# Designing a minibinder against the thioesterase YigI

The target is YigI, a medium/long-chain acyl-CoA thioesterase from Pseudomonadota. The site lies along a helix near its N terminus, together with neighbouring loops and the end of another helix.

Target sequence: MSGTEFSAEDGRAAVEAIISRSPYLSWLGLSVSDLQLGRIAAKARWREEWVANPVIGQTQGGILASLVDFAANFALFGNMGRPVLTIDLRVDYHRVAVKGDLIAEGSLVKLGRQVSVCEGRILDEEGRLIASGRGTFLTAPAEKSK

Starting binder, 74 residues in two helices: SEAEREIRRRMREDLALFDPARRFVRSVIRARARRSGGSSPEELEAALDEADEEFAFNRRFSIERYLERLEAVR

Folding the sequences together gives this model.
Amino acid sequence: MSGTEFSAEDGRAAVEAIISRSPYLSWLGLSVSDLQLGRIAAKARWREEWVANPVIGQTQGGILASLVDFAANFALFGNMGRPVLTIDLRVDYHRVAVKGDLIAEGSLVKLGRQVSVCEGRILDEEGRLIASGRGTFLTAPAEKSK
Amino acid sequence: SEAEREIRRRMREDLALFDPARRFVRSVIRARARRSGGSSPEELEAALDEADEEFAFNRRFSIERYLERLEAVR
């Protein structure tokens, strides 16, 4: 380990620890593939409970929105060392997602002292764009009462 | 039992994450202190202590949750 230098493996472990203690993020089936400054790649393991329309196996839009929010938020994790609050998020749906694992990719667009902008996109295993979004996140230093 | 073995496996995996996670968060805290033009040594130490306290709490909480799950399947 390179002392105080950025460690992608330790960063993945930090995000994995957050996922494992979050009932919701664990339930989504998330695992981290890569974490870099301003970027994250994750995989979401398909589960039957994602399905909104069982006739065609359509994944519920809220599942996709949750994955976009996760990827956009945690794109900041290498920069911030902690999750941040989402101020807003807009999601566009491009393709119906049927049975299969999903890939969530997050990218930092602009790092601000108070508010930052990040985007996320969700791909299927064939690389087709399922959903994408952009949000703003609270990156102001945490206020301390003590 | 198979349920018990799975719970113990998940417990080991989760607990193994704490040391590297702690190292990472502390490294980011130090890097941010350097970038902001030099937080005081006292401010940096307080931030590191707060992070350590949070990790200690989260580790204890994780252990307790897994022990509850093990008891439930016995």

The binder's first helix makes most of the starting contacts, around target Asp10 to Ala17 and Phe77 to Gly81. Every structure and outcome here is a computer prediction, with nothing measured. Each step edits the best design so far and is compared with it. Residues belong to the binder unless marked as the target's.

## Step 1

Evaluated: Leu17→Val + Pro20→Lys + Phe24→Ile + Val28→Ala. Predicted verdict: a large loss.

All four positions line the first helix's contact face. Leu17 lies against target Ala13, Glu16 and Ala17, Pro20 against target Asp10 and Ala13, and Val28 against target Met80 and Gly81. Phe24 fills a pocket that includes target Phe6, Leu35 and Phe77. The variant has no reliable pose, plausibly because three nonpolar side chains shrink at once. The starting design stays.

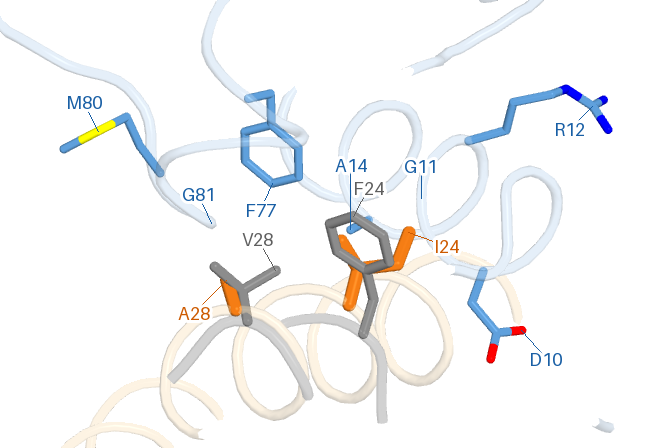
Phe24→Ile and Val28→Ala on the earlier pose near target Ala14, Phe77 and Met80, with old side chains gray, new ones orange and target residues blue. Each close-up shows one of several predicted models, with close polar atoms joined by dashes; only those that persist from model to model count as bonds in the text.

## Step 2

For the binder carrying Ala31→Arg, predicted association with the target is strongly favored over the starting design.

Ala31, late in the first helix, makes no lasting contact. Arginine reaches far enough to hydrogen-bond to the backbone of target Thr4, and neighbouring Arg30 now rests on target Gly3. The long side chain probably extends the interface onto the target's N-terminal loop. The edit is carried forward.

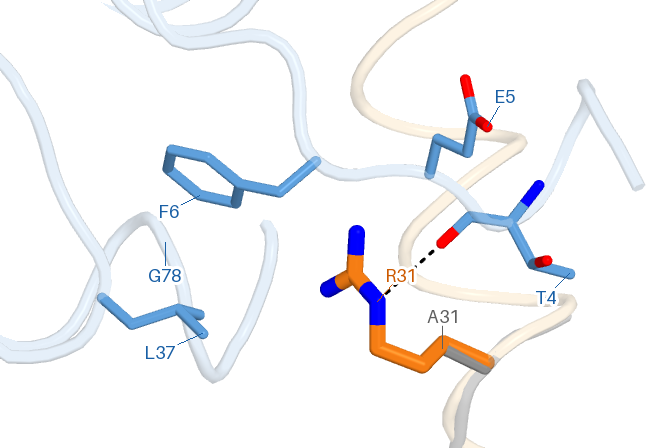
Ala31→Arg beside target Thr4, Glu5, Phe6, Leu37 and Gly78.

## Step 3

Change: Asp14→Tyr + Ser27→Gln + Glu50→Tyr. Predicted effect on the binder's hold: looser.

Position 14 trades a hydrogen bond to target Ser20 for packing against target Ala17 and Ser20. Gln27 grazes only target Glu5, where serine brushed target Gly3 to Glu5, and Tyr50 has no steady partner. Arg31 switches its backbone bond from target Thr4 to Gly78, and Arg30 leaves target Gly3. Disturbing that loop may be the cost. The edits are dropped.

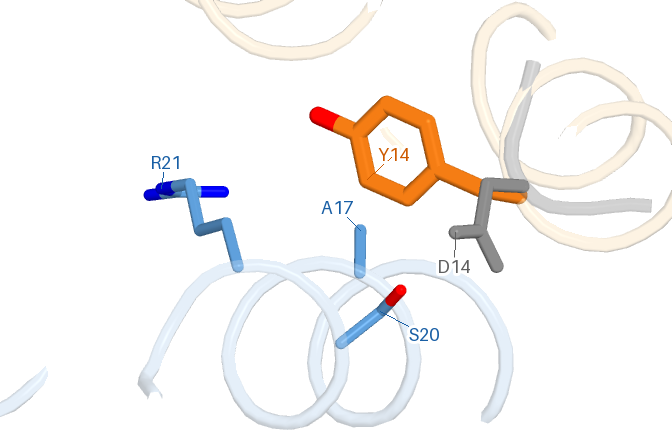
Asp14→Tyr with target Ala17, Ser20 and Arg21.

## Step 4

Evaluated: Arg34→Glu + Ser62→Thr + Arg74→Gln. Predicted verdict: a gain.

Arg34 skims target Thr4, while glutamate skims both target Ser2 and Thr4. Thr62, on the second helix, comes just within reach of target Arg21, and the terminal position 74 stays clear of the target. Such faint contacts do not explain the gain or single out an edit. All three are kept.

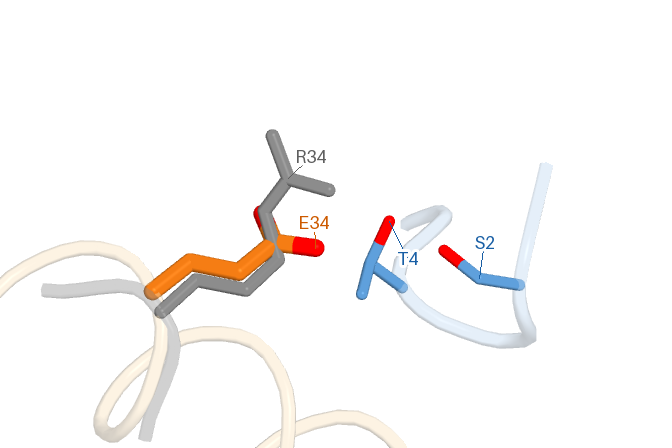
Arg34→Glu near target Ser2 and Thr4.

## Step 5

With Arg23→Glu + Phe24→Tyr + Glu34→Asp, modelled association is disfavored relative to the best design so far.

The binder adopts a different pose. Position 23 loses its salt bridge to target Asp10, Tyr24 lies on target Ile87 instead of in the pocket, and Asp34 has no steady contact. An acid would be expected to repel target Asp10, and a hydroxyl may fit poorly in the largely nonpolar pocket. None of the edits is kept.

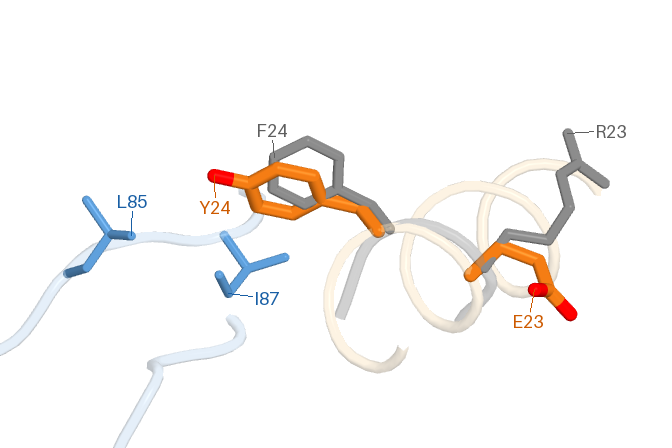
Phe24→Tyr and Arg23→Glu near target Leu85 and Ile87, with the earlier binder laid onto the variant's pose.

## Step 6

Change: Ala21→Glu + Arg23→Leu + Arg65→Glu. Expected effect on the hold: much looser.

Before the edits, Ala21 sits against target Ala14, Arg23 pairs with target Asp10, and Arg65 lightly touches target Arg21. No dependable pose emerges afterwards. Glutamate probably crowds a close, nonpolar contact at 21, and leucine cannot form the salt bridge. The variant is set aside.

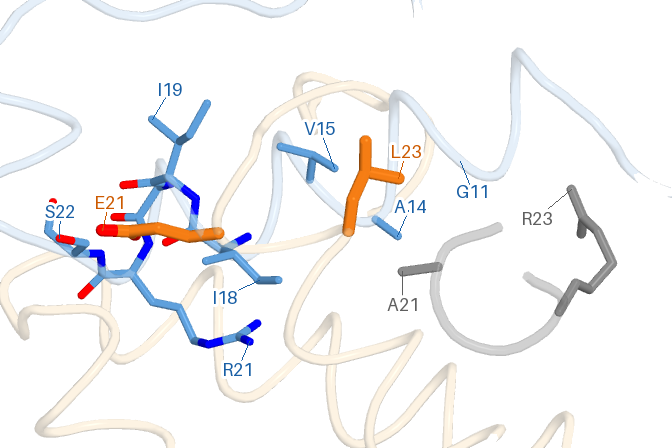
Ala21→Glu and Arg23→Leu on the earlier pose, near target Gly11, Ala14, Ile18 and Arg21.

## Step 7

Evaluated: Glu13→Lys + Val25→Ile + Glu50→Ala. Predicted verdict: neutral.

Val25 only grazes target Gly81, whereas the larger isoleucine packs against target Phe77 and Gly81. Positions 13 and 50 have no steady contact before or after. Asp14 loses its hydrogen bond to target Ser20, so small gains and losses may cancel. The best design so far is unchanged.

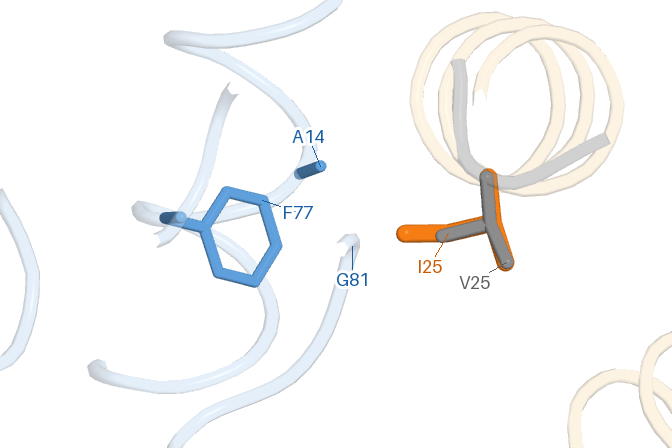
Val25→Ile with target Ala14, Phe77 and Gly81.

## Step 8

For the binder carrying Glu6→Arg + Glu50→Ala + Arg60→Gln, computed association is on par with the best design so far.

None of these positions holds a steady target contact in either design, which probably explains why their charges can change with so little effect. Glu50 forms a salt bridge with target Lys144 in the starting model, but it is already absent before this step. The edits are not adopted.

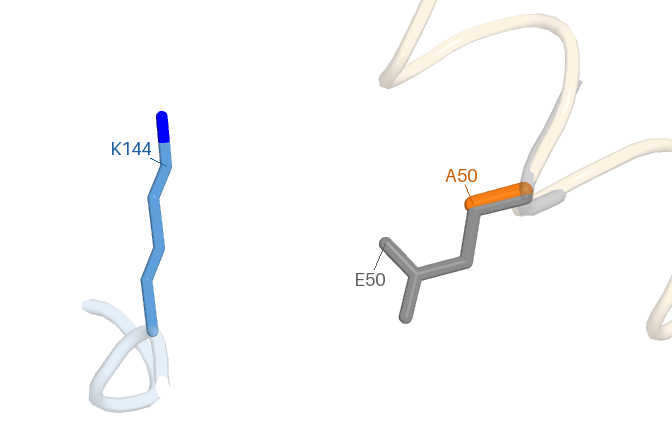
Glu50→Ala and target Lys144.

## Step 9

Change: Val25→Thr + Arg32→Phe + Glu50→Ala + Arg65→Leu. Predicted effect on the hold: much looser.

Thr25 grazes target Gly81 as valine did, Phe32 takes over the packing on target Met80, and Leu65 loses a faint contact with target Arg21. Meanwhile, Phe24 loses contact with target Ser7 and Leu35, suggesting that it sits less well in its pocket. Ala50 is an unlikely cause, since it appears in two neutral variants. The set is dropped.

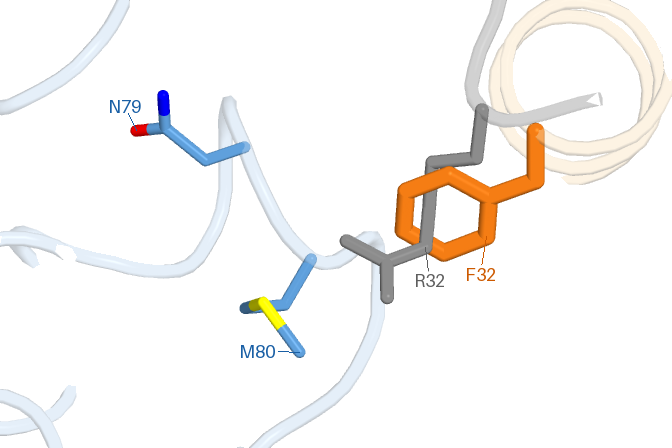
Arg32→Phe beside target Asn79 and Met80.

## Step 10

Evaluated: Ala21→Met + Val28→Leu + Glu34→Gly. Predicted verdict: a large loss.

Ala21 and Val28 fit against target Ala14 and target Met80 and Gly81, respectively, while Glu34 brushes the target's N-terminal loop. The variant yields no trustworthy pose. Even nonpolar side chains may be too bulky for these close contacts, and glycine could also weaken the helix. Nothing is carried forward.

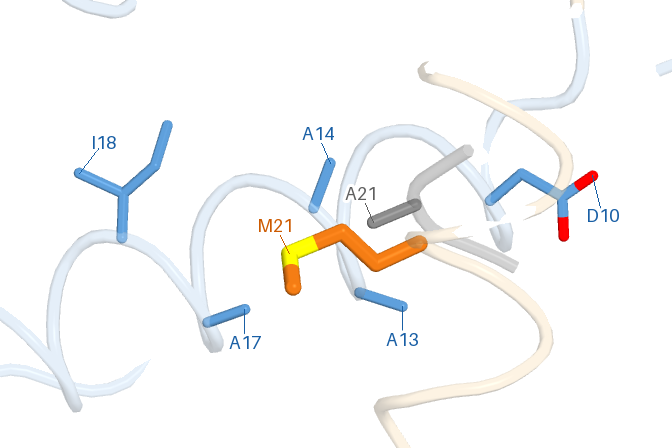
Ala21→Met on the earlier pose, facing target Asp10, Ala13, Ala14, Ala17 and Ile18.

## Step 11

With Glu13→Arg + Phe18→Tyr + Arg35→Glu + Glu68→Arg, predicted association is favored over the best design so far.

Phe18 only brushes target Arg21, but tyrosine adds a hydroxyl and hydrogen-bonds to it. The three charge reversals involve no steady contacts, and the bond from Asp14 to target Ser20 disappears. Tyr18 is a plausible source of the gain, though it is not tested alone. All four edits are kept.

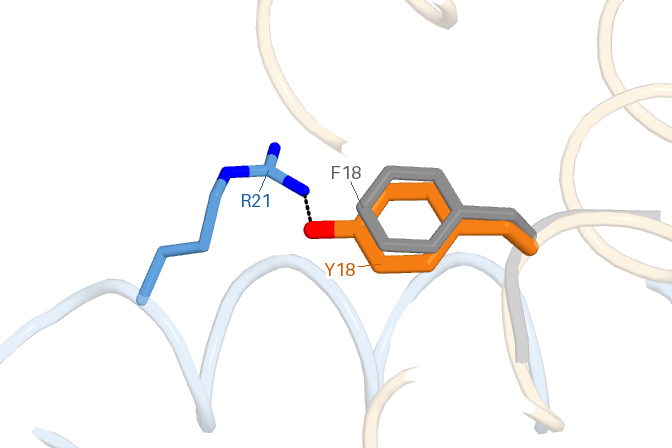
Phe18→Tyr with target Arg21.

## Step 12

Change: Leu17→Ala. Modelled effect on the hold: much looser.

Leucine covers target Ala13, Glu16 and Ala17, whereas alanine scarcely reaches the two target alanines. Arg23 also stops packing against target Asp10. This single edit suggests that a flat patch of small target residues needs a sizeable nonpolar side chain from the binder. Leu17 stays.

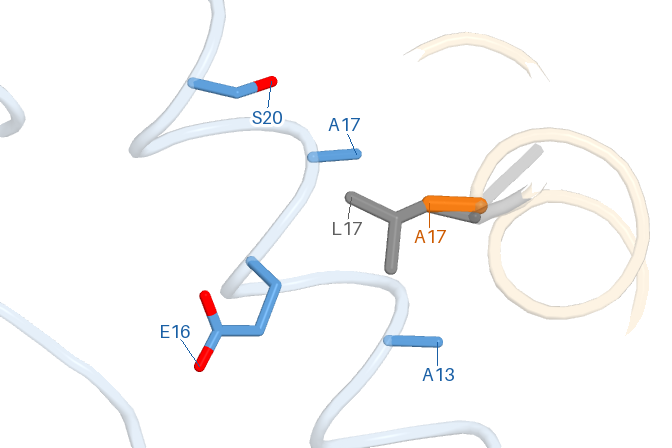
Leu17→Ala opposite target Ala13, Glu16, Ala17 and Ser20.

## Step 13

Evaluated: Leu17→Val + Ala21→Asp + Arg30→Phe. Predicted verdict: a large loss.

The binder moves to another pose. Val17 leaves the target helix and grazes target Asp88 and Arg90. Asp21 leaves target Ala14 for Ile87, close to the like charge of target Asp88, and position 30 loses target Gly3. A shorter side chain at 17 and a charge at 21 probably both undermine the original fit. The edits are discarded.

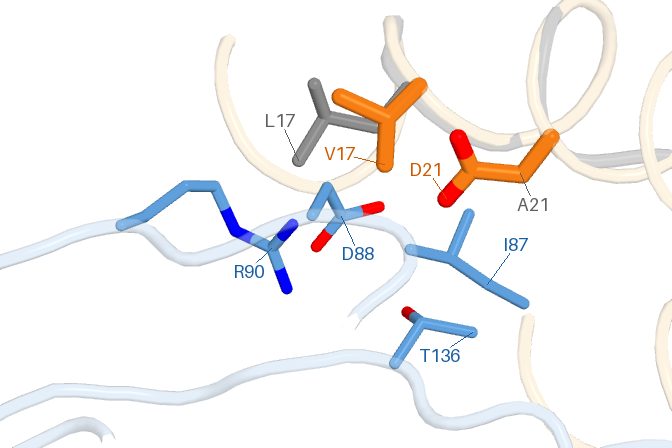
Ala21→Asp and Leu17→Val near target Ile87, Asp88 and Arg90, with the earlier binder laid onto the variant's pose.

## Step 14

For the binder carrying Phe24→Gln + Arg30→Phe + Asn58→Gly + Arg65→Pro, expected association is strongly disfavored relative to the best design so far.

Beforehand, Phe24 fills the pocket, Arg30 rests on target Gly3, Asn58 packs on target Arg21, and Arg65 hydrogen-bonds to the backbone of target Ser20 and Arg21. The variant finds no reliable pose. Glutamine is a polar substitute for the pocket's ring, while glycine and proline may destabilize the second helix. None is kept.

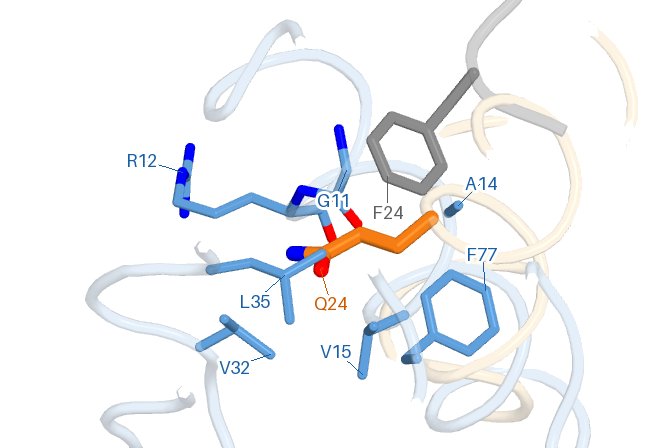
Phe24→Gln on the earlier pose, among target Gly11, Ala14, Leu35 and Phe77.

## Step 15

Change: Arg23→Ala + Phe24→Glu + Arg32→Lys. Predicted effect on the hold: much looser.

These edits replace the partner of target Asp10, the pocket's ring and the side chain lying on target Met80. No pose can be assigned with confidence. Burying an acid beside target Asp10 while removing the nearby positive charge is likely to be costly. The best design so far stands.

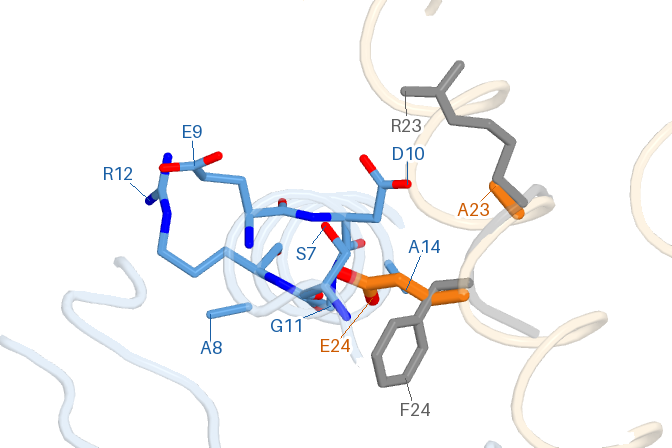
Phe24→Glu and Arg23→Ala on the earlier pose, near target Ser7, Asp10, Gly11 and Ala14.

## Step 16

Evaluated: Arg31→Ala. Predicted verdict: a large loss.

In the best design so far, Arg31 makes only light contacts with target Thr4, Glu5, Phe6, Leu37 and Gly78. Alanine keeps none of them, the pose shifts, and Arg30 and Arg23 stop packing on target Gly3 and Asp10, respectively. Together with step 2, this suggests that the arginine helps seat the helix even without a steady hydrogen bond. Arg31 stays.

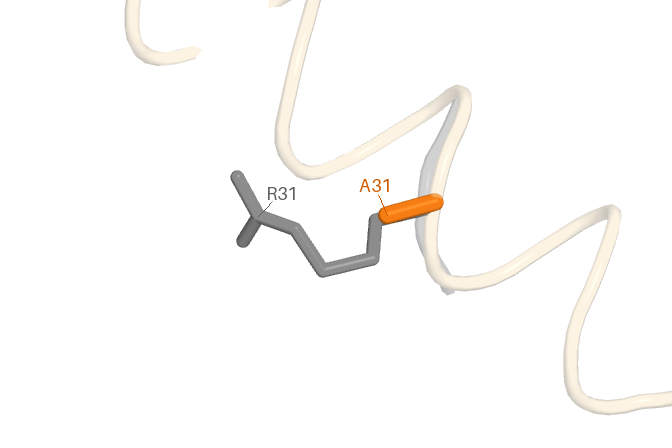
Arg31→Ala with the earlier binder laid onto the variant's pose, and no target residue near enough to draw.

## The resulting design

The best design overall comes from step 11 and includes the edits of steps 2 and 4. Its predicted binding is far better than that of the start, and its interface is modelled with confidence.

Final sequence: SEAEREIRRRMRRDLALYDPARRFVRSVIRRRAEESGGSSPEELEAALDEADEEFAFNRRFTIERYLRRLEAVQ

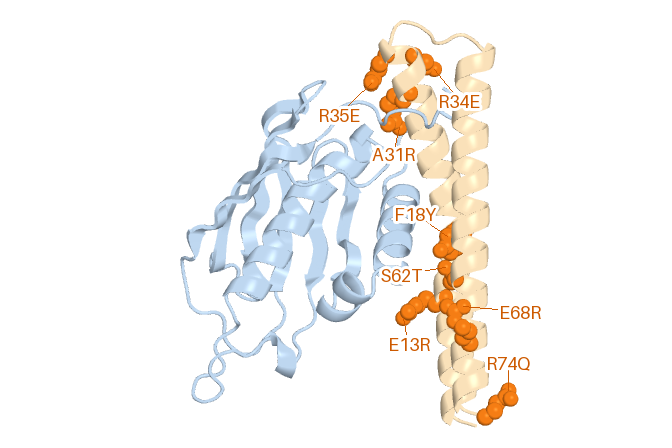
The final complex, with the target pale blue, the binder pale orange and side chains that differ from the start as orange spheres.

## What this target wants from a binder

The predictions favor a helix with a closely fitted nonpolar face: leucine at 17 over the target's alanines, a small residue at 21 against target Ala14, phenylalanine at 24 in the pocket, and valine at 28 against target Met80 and Gly81. Pro20 completes that face.

Around it, they favor long or polar side chains: Arg31 toward the target's N-terminal loop, Arg23 paired with target Asp10, Arg32 on target Met80, and Tyr18, Asn58 and Arg65 around target Arg21. Only Leu17 and Arg31 are supported by single edits, so the other preferences are inferred from combinations.

The predictions argue against shortening 17 or 31, adding bulk or charge at 21, replacing Phe24, and removing the positive charge at 23. Positions without steady contacts, such as 6, 50 and 60, appear more tolerant of change.